Editing a minibinder against a VapC family toxin

The target was a type II toxin-antitoxin system VapC family toxin from Verrucomicrobiota: MPMILLDTCTLLWLAMEPQKLSAHASTTLDQASIVWISAISAFEIAQKHAKGKLLLPLSPREWIETAMASHQLRLLPLDLESAVAAAALPNHHADPFDRLLIATAMHHQLTLVTPDPHIHAYPNLSTTW

The starting design was a 63-residue minibinder: RELPPALAAAERERKLAGYQERSPKYATFERDPADPQVVVAEWYGYDSGGENLELKTMRFRLQ

Here is the predicted structure of the unmutated complex.
């Protein structure tokens, strides 16, 4: 079974709106040996919360820790190679958080679980939904 | 768990009260009546378009 990386949207839905996951994404998550989330998603969530663009029932740190415990997620730190590689990606997607997630998945050979068709368009990236 | 049942129940009540005290006032926390180790948080959050409030929920085990 491939190891999985969630994009930020999938993490939010998994924790708070699981009915929005596709049946295939749900099955993939249930069958994965390791489900990763990136420190980049943690930063994105905290930043949106600080800007008032994301309401959470817990502080961002506690929310993330709670989601990880509830869904047995592991946190992947951002490495130098992924951070630098994100800038060189083809321009299918402009969002810097998503570019960092894509580069991370490529570098660590993870399958990125995402509903975003622009991310699915990247060559040499394993994705599912 | 190592705690006796009565102490475990008191610990769960203390944890629930802690969520209610430290969390934003717009969120409420209650135990799931079917599973006392599960908390249900509820709040009104904006939909993806940012224009309408929706009831949001989050279910998780007491920590």
């Amino acid at each position: 079974m491939p190891m999985i990386l969630l994009d930020t949207c999938t993490l939010l839905w998994l924790a708070m709106e699981p009915q929005k996951l596709s049946a295939h994404a749900s099955t993939t998550l249930d069958q994965a040996s390791i489900v990763w989330i990136s420190a980049i998603s943690a930063f994105e969530i905290a930043q949106k919360h600080a800007k008032g663009k994301l309401l959470l029932p817990l502080s961002p740190r506690e929310w993330i820790e709670t989601a990880m415990a509830s869904h047995q997620l592991r946190l992947l730190p951002l490495d130098l190679e992924s951070a630098v590689a994100a800038a060189a990606l083809p321009n299918h997607h402009a969002d810097p958080f998503d570019r960092l997630l894509i580069a991370t998945a490529m570098h660590h050979q993870l399958t990125l679980v995402t509903p975003d068709p622009h991310i699915h368009a990247y060559p040499n990236l394993s994705t599912t939904w | 768990r190592e705690l006796p049942p009565a102490l475990a129940a008191a610990e769960r009540e203390r944890k629930l009260a802690g969520y209610q005290e430290r969390s934003p006032k717009y969120a409420t926390f209650e135990r799931d009546p079917a599973d006392p180790q599960v908390v249900v948080a509820e709040w009104y959050g904006y939909d993806s378009g940012g224009e309408n409030l929706e009831l949001k929920t989050m279910r998780f085990r007491l920590q």

All structures and outcomes here were computed, and none was tested experimentally.

The site centred on the target's L55–L58 loop and nearby helical residues M16, W63 and T66. The binder covered this largely hydrophobic patch with strand residues F29, A41, W43, M58 and F60, helped by Y19, Y26 and A27. Binder R22 and K56 formed salt bridges with target E62 and E17, respectively.

The first variant carried M58→W, and the predicted outcome was a large loss of binding. The methionine, on the binder's third strand, had nestled against target M16, P57, W63 and T66. The variant could not be placed reliably, so I can only suggest that this design accommodated the rigid indole poorly. The starting design was kept.

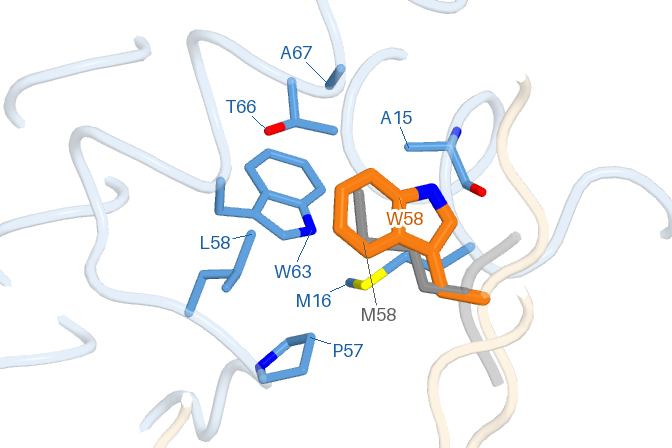
M58→W among target M16, P57, W63 and T66, with the old side chain gray, the new one orange and target residues blue. Throughout, dashed lines are the polar contacts of just the one model drawn; the text follows the consensus of the predictions, so the two can differ.

L3→F, S23→Y and Y26→Q together were predicted to make a tighter binder. Among these loop residues, S23 had hydrogen-bonded to the target's P57 backbone, whereas Y23 lay against target L58, S59 and E62 and hydrogen-bonded to the latter two. Tyrosine's ring and hydroxyl plausibly suit that partly polar edge. F3 gained packing against target Q72, while Q26 gave up the old tyrosine's contacts with target L55 and the L56 backbone. No single edit can take the credit, and all three were carried forward.

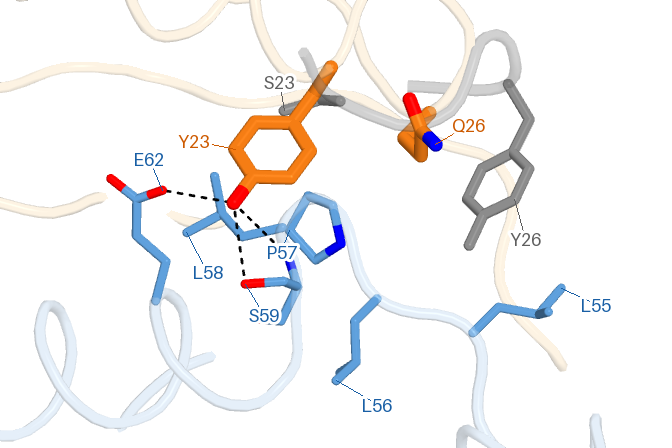
S23→Y and Y26→Q beside target residues L55 to S59 and E62.

With E2→T, K25→E and Q63→R, the binder was expected to associate about as readily as the best design so far. Loop positions 2 and 25 had little or no contact either way, and R63 rested on target A69 as the glutamine had. A few contacts shifted elsewhere, and the edits were dropped.

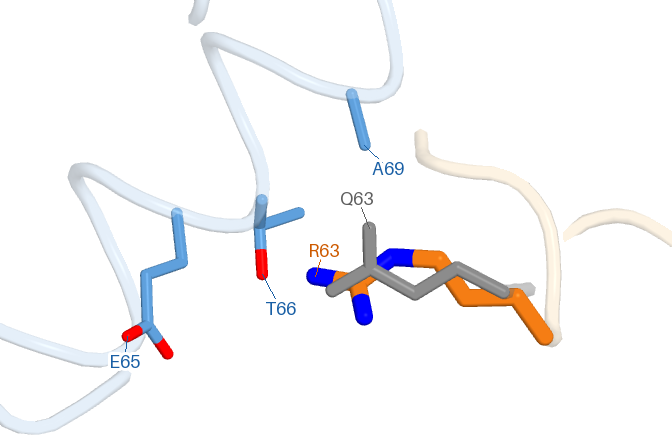
Q63→R near target E65, T66 and A69.

Predicted binding by the R31→F variant surpassed that of the best design so far. Neither side chain at this first-strand position made a lasting contact with the target, and binder Y19 lost its packing against target E62, so the contacts do not explain the gain. The edit was kept.

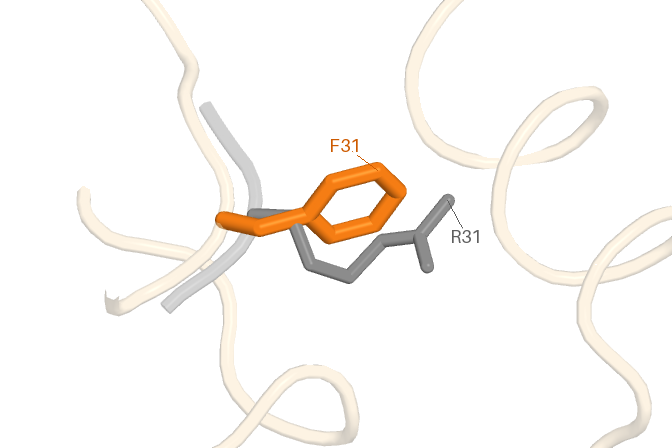
R31→F, with no target residue near enough to draw.

The binder was next altered by Y44→E, which left its modelled grip much as it was. Both side chains at this second-strand position merely grazed target L55, probably why so different a chemistry mattered so little. Y44 stayed.

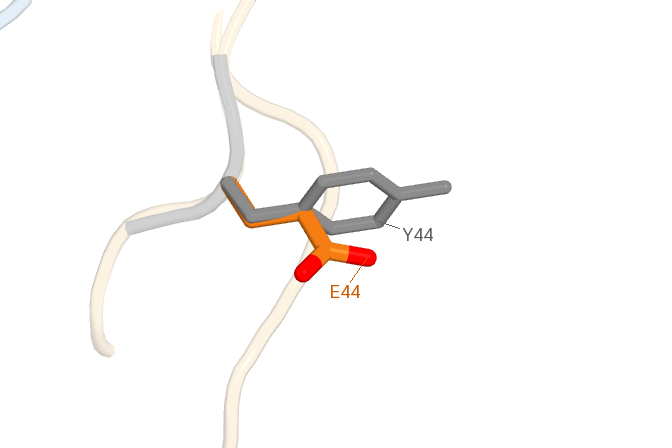
Y44→E, with no target residue within drawing range.

The computed outcome of R59→I was a large loss of binding. Both residues only brushed target A15, and binder R1 even gained a hydrogen bond to the target's Q72 backbone, so the contacts leave this unexplained. The arginine, on the third strand, was retained.

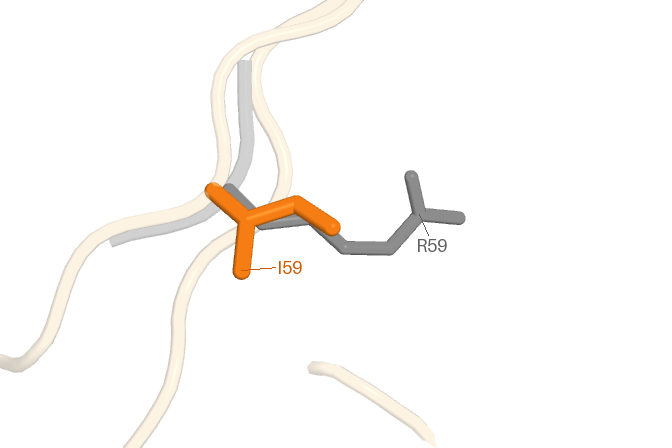
R59→I, with no target residue close enough to show.

E2→K, Y23→E and S48→Q were predicted to make a far looser binder, and were discarded. No trustworthy complex emerged. Binder E2 had made a backbone hydrogen bond with target Q72, and S48 had no stable contact. I suspect Y23→E, which removed the ring and would put a negative charge beside target E62, but it was not tested alone.

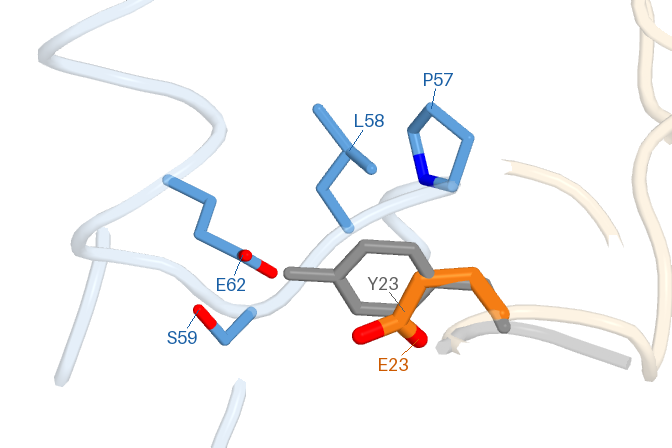
Y23→E beside target P57, L58, S59 and E62.

The E2→T, Q20→K and Q63→R variant was expected to associate more readily than the best design so far. Position 2 lost its hydrogen bond with target Q72, helical position 20 stayed out of contact, and R63 kept the packing against target A69 but not the hydrogen bond. Binder M58 regained target T66 while losing A15. These exchanges offer no clear explanation, and since two of the edits had appeared in a neutral variant on a different background, Q20→K is a candidate only. All three went forward.

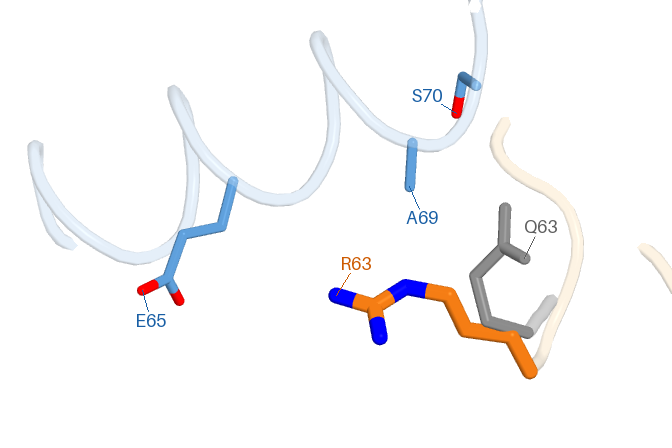
Q63→R near target E65, A69 and S70.

Altering the binder by Q26→M, M58→R and R63→A greatly loosened its predicted grip. The variant had no dependable placement. Binder Q26 had touched target P57, and R63 target A69, but the likeliest cost was bringing a charge to where M58 met target M16, W63 and T66. None of the edits was kept.

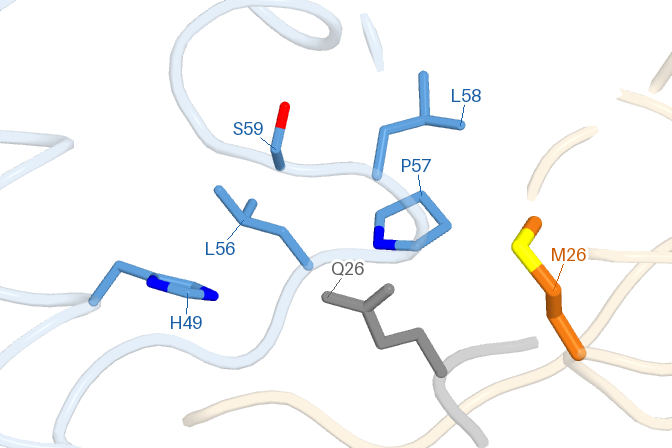
Q26→M, laid onto the earlier design's pose, near target L56, P57 and L58.

For Y19→N, Y44→V and F60→W, the predicted outcome was a severe loss of binding. Again the complex was too uncertain to read. Asparagine removed the helical ring that had covered target L58, and tryptophan may have crowded the spot where F60 met target T66; position 44 had already tolerated a change. The variant was set aside.

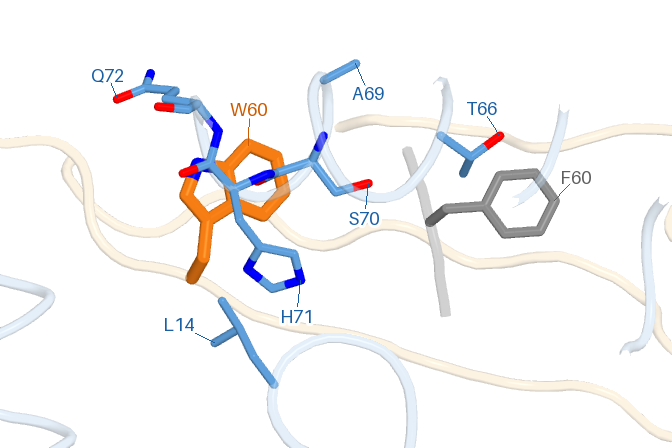
F60→W, superposed on the earlier design's pose, near target T66, A69 and S70.

Q26→R, A41→G and F60→K made a much looser binder in the prediction, with no convincing arrangement on the target. Binder Q26 and A41 had both leaned on target P57, and F60 on target T66. Glycine may have weakened the second strand, and the new charges probably suited these packing roles poorly. The edits were dropped.

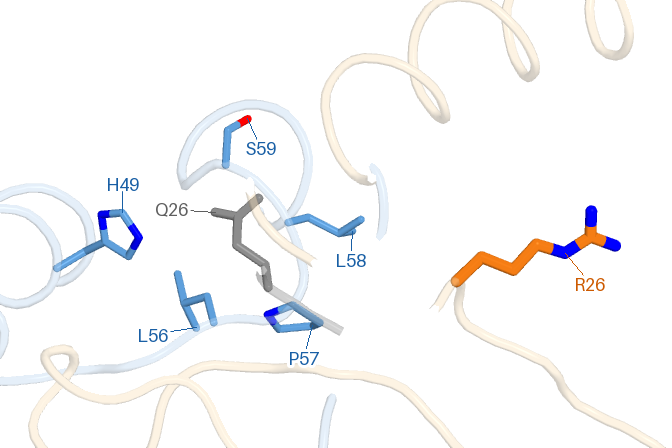
Q26→R, laid onto the earlier design's pose, near target P57, L58 and S59.

With A27→V, A41→P and Y46→E, the binder was expected to associate far less readily than the best design so far, which was retained. The new contacts could not be established. Both alanines had sat against target P57, and Y46 against target K53 and L55. Proline tends to disrupt a strand, though added bulk at 27 or the missing ring at 46 could also be responsible.

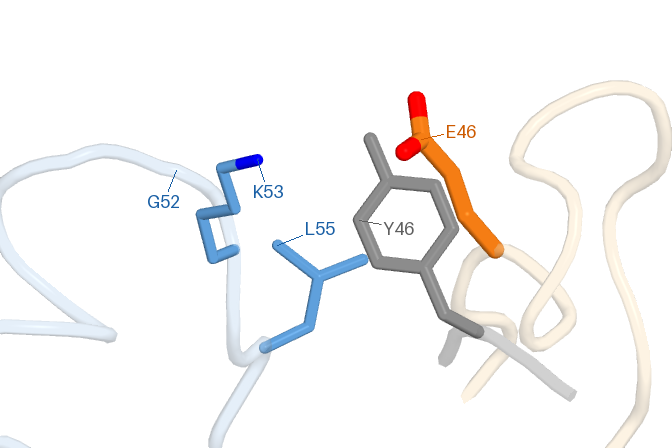
Y46→E beside target G52, K53 and L55.

Computed binding by the Q26→I, A27→V and Y46→L variant trailed far behind that of the best design so far. Even without a proline, no reliable complex appeared. Branched side chains may have crowded target P57, or leucine may have replaced the ring against target K53 and L55 poorly. These edits were also discarded.

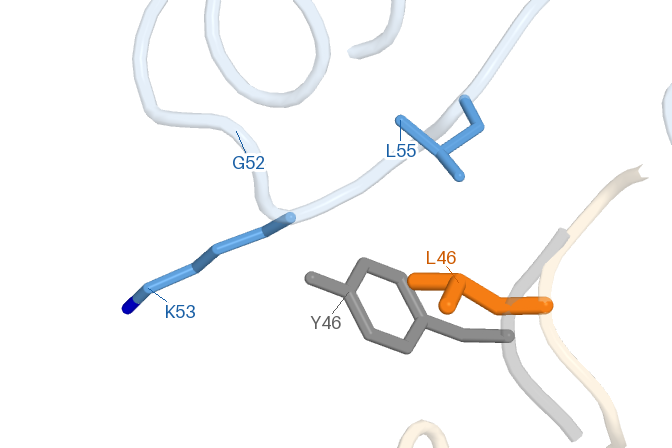
Y46→L beside target G52, K53 and L55.

The single edit F60→Y sharply loosened the modelled grip. The ring still met target T66, while binder R61 gained a backbone hydrogen bond with target S70 and binder R1 lost a hydrogen bond to target Q72. That hardly accounts for the drop; perhaps the added hydroxyl was costly to bury. F60 stayed.

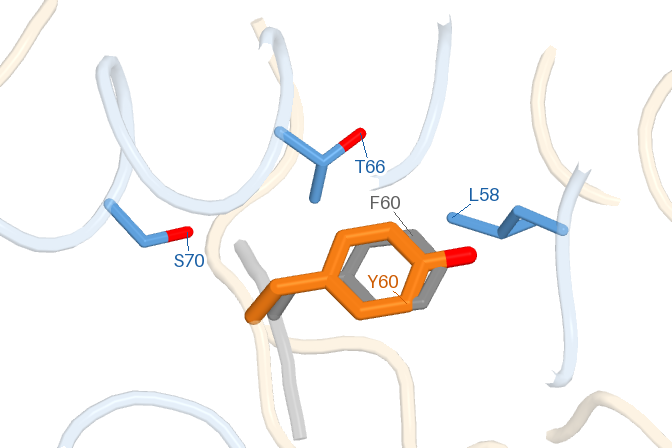
F60→Y among target L58, T66 and S70.

The predicted outcome of R1→K was no real change in binding. Lysine at the binder's N-terminus kept the packing against target Q72 but lost the hydrogen bond, suggesting that this bond contributed little. R1 was retained.

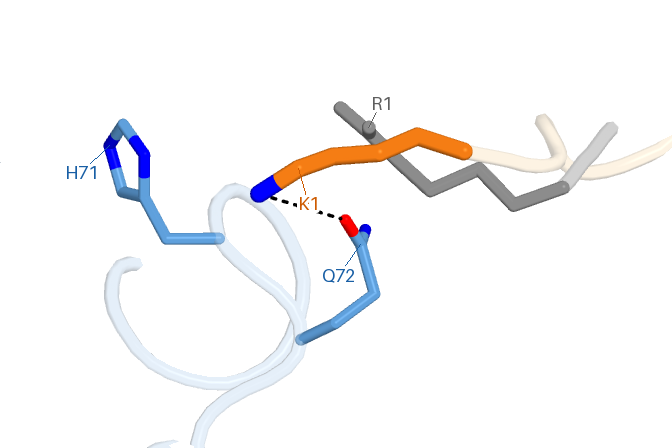
R1→K beside target H71 and Q72.

A8→S, Y19→F and M58→W were predicted to make a tighter binder, and were adopted. S8, like the alanine, made no lasting contact, and F19 preserved the packing against target L58. W58 kept methionine's partners, added target P57 and L58, and hydrogen-bonded to the target's A15 backbone, as an indole NH can. Binder R1 also picked up target L29, A32 and V35. Since M58→W alone had fared badly in the starting design, its effect apparently depended on the accompanying or intervening edits, though no variant showed which.

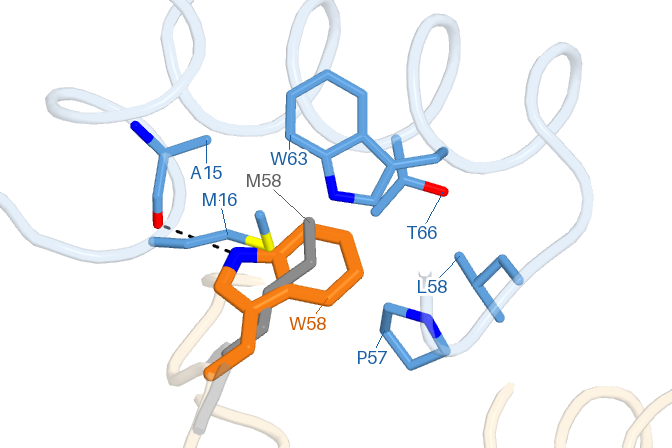
M58→W among target A15, M16, P57, L58, W63 and T66.

That variant was the best overall, with predicted binding far better than at the start: RTFPPALSAAERERKLAGFKERYPKQATFEFDPADPQVVVAEWYGYDSGGENLELKTWRFRLR

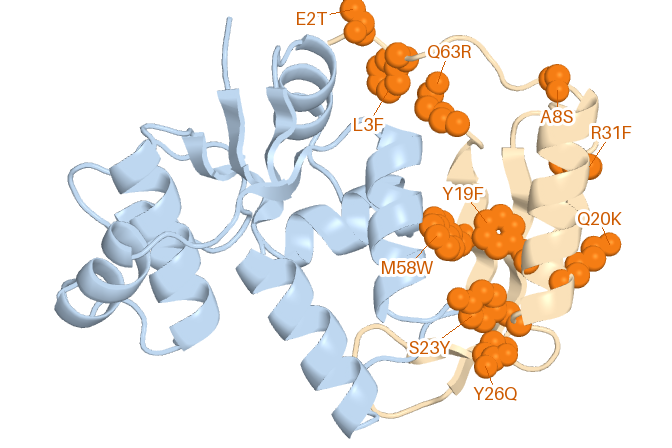
The final complex, with the target pale blue, the binder pale orange and side chains that differ from the start as orange spheres.

The predictions favor a binder that covers the target's L55–L58 loop and adjacent helices with aromatic side chains: binder F19, F29, W43, Y46 and F60. Binder position 58 appears to need a hydrophobic residue, methionine or, in a suitable background, tryptophan. At the rim, the favored design placed Y23 against target S59 and E62 and kept the salt bridges from binder R22 and K56, while positions 1 and 44 each tolerated a substitution.

The clearest edits to avoid are F60→Y and R59→I. Combined edits argue more tentatively against charge at binder positions 23, 58 and 60, replacing the small alanines at 27 and 41, or losing the rings at 19 and 46. The predictions also favor phenylalanine over arginine at binder position 31, so residues outside the contact patch deserve attention too.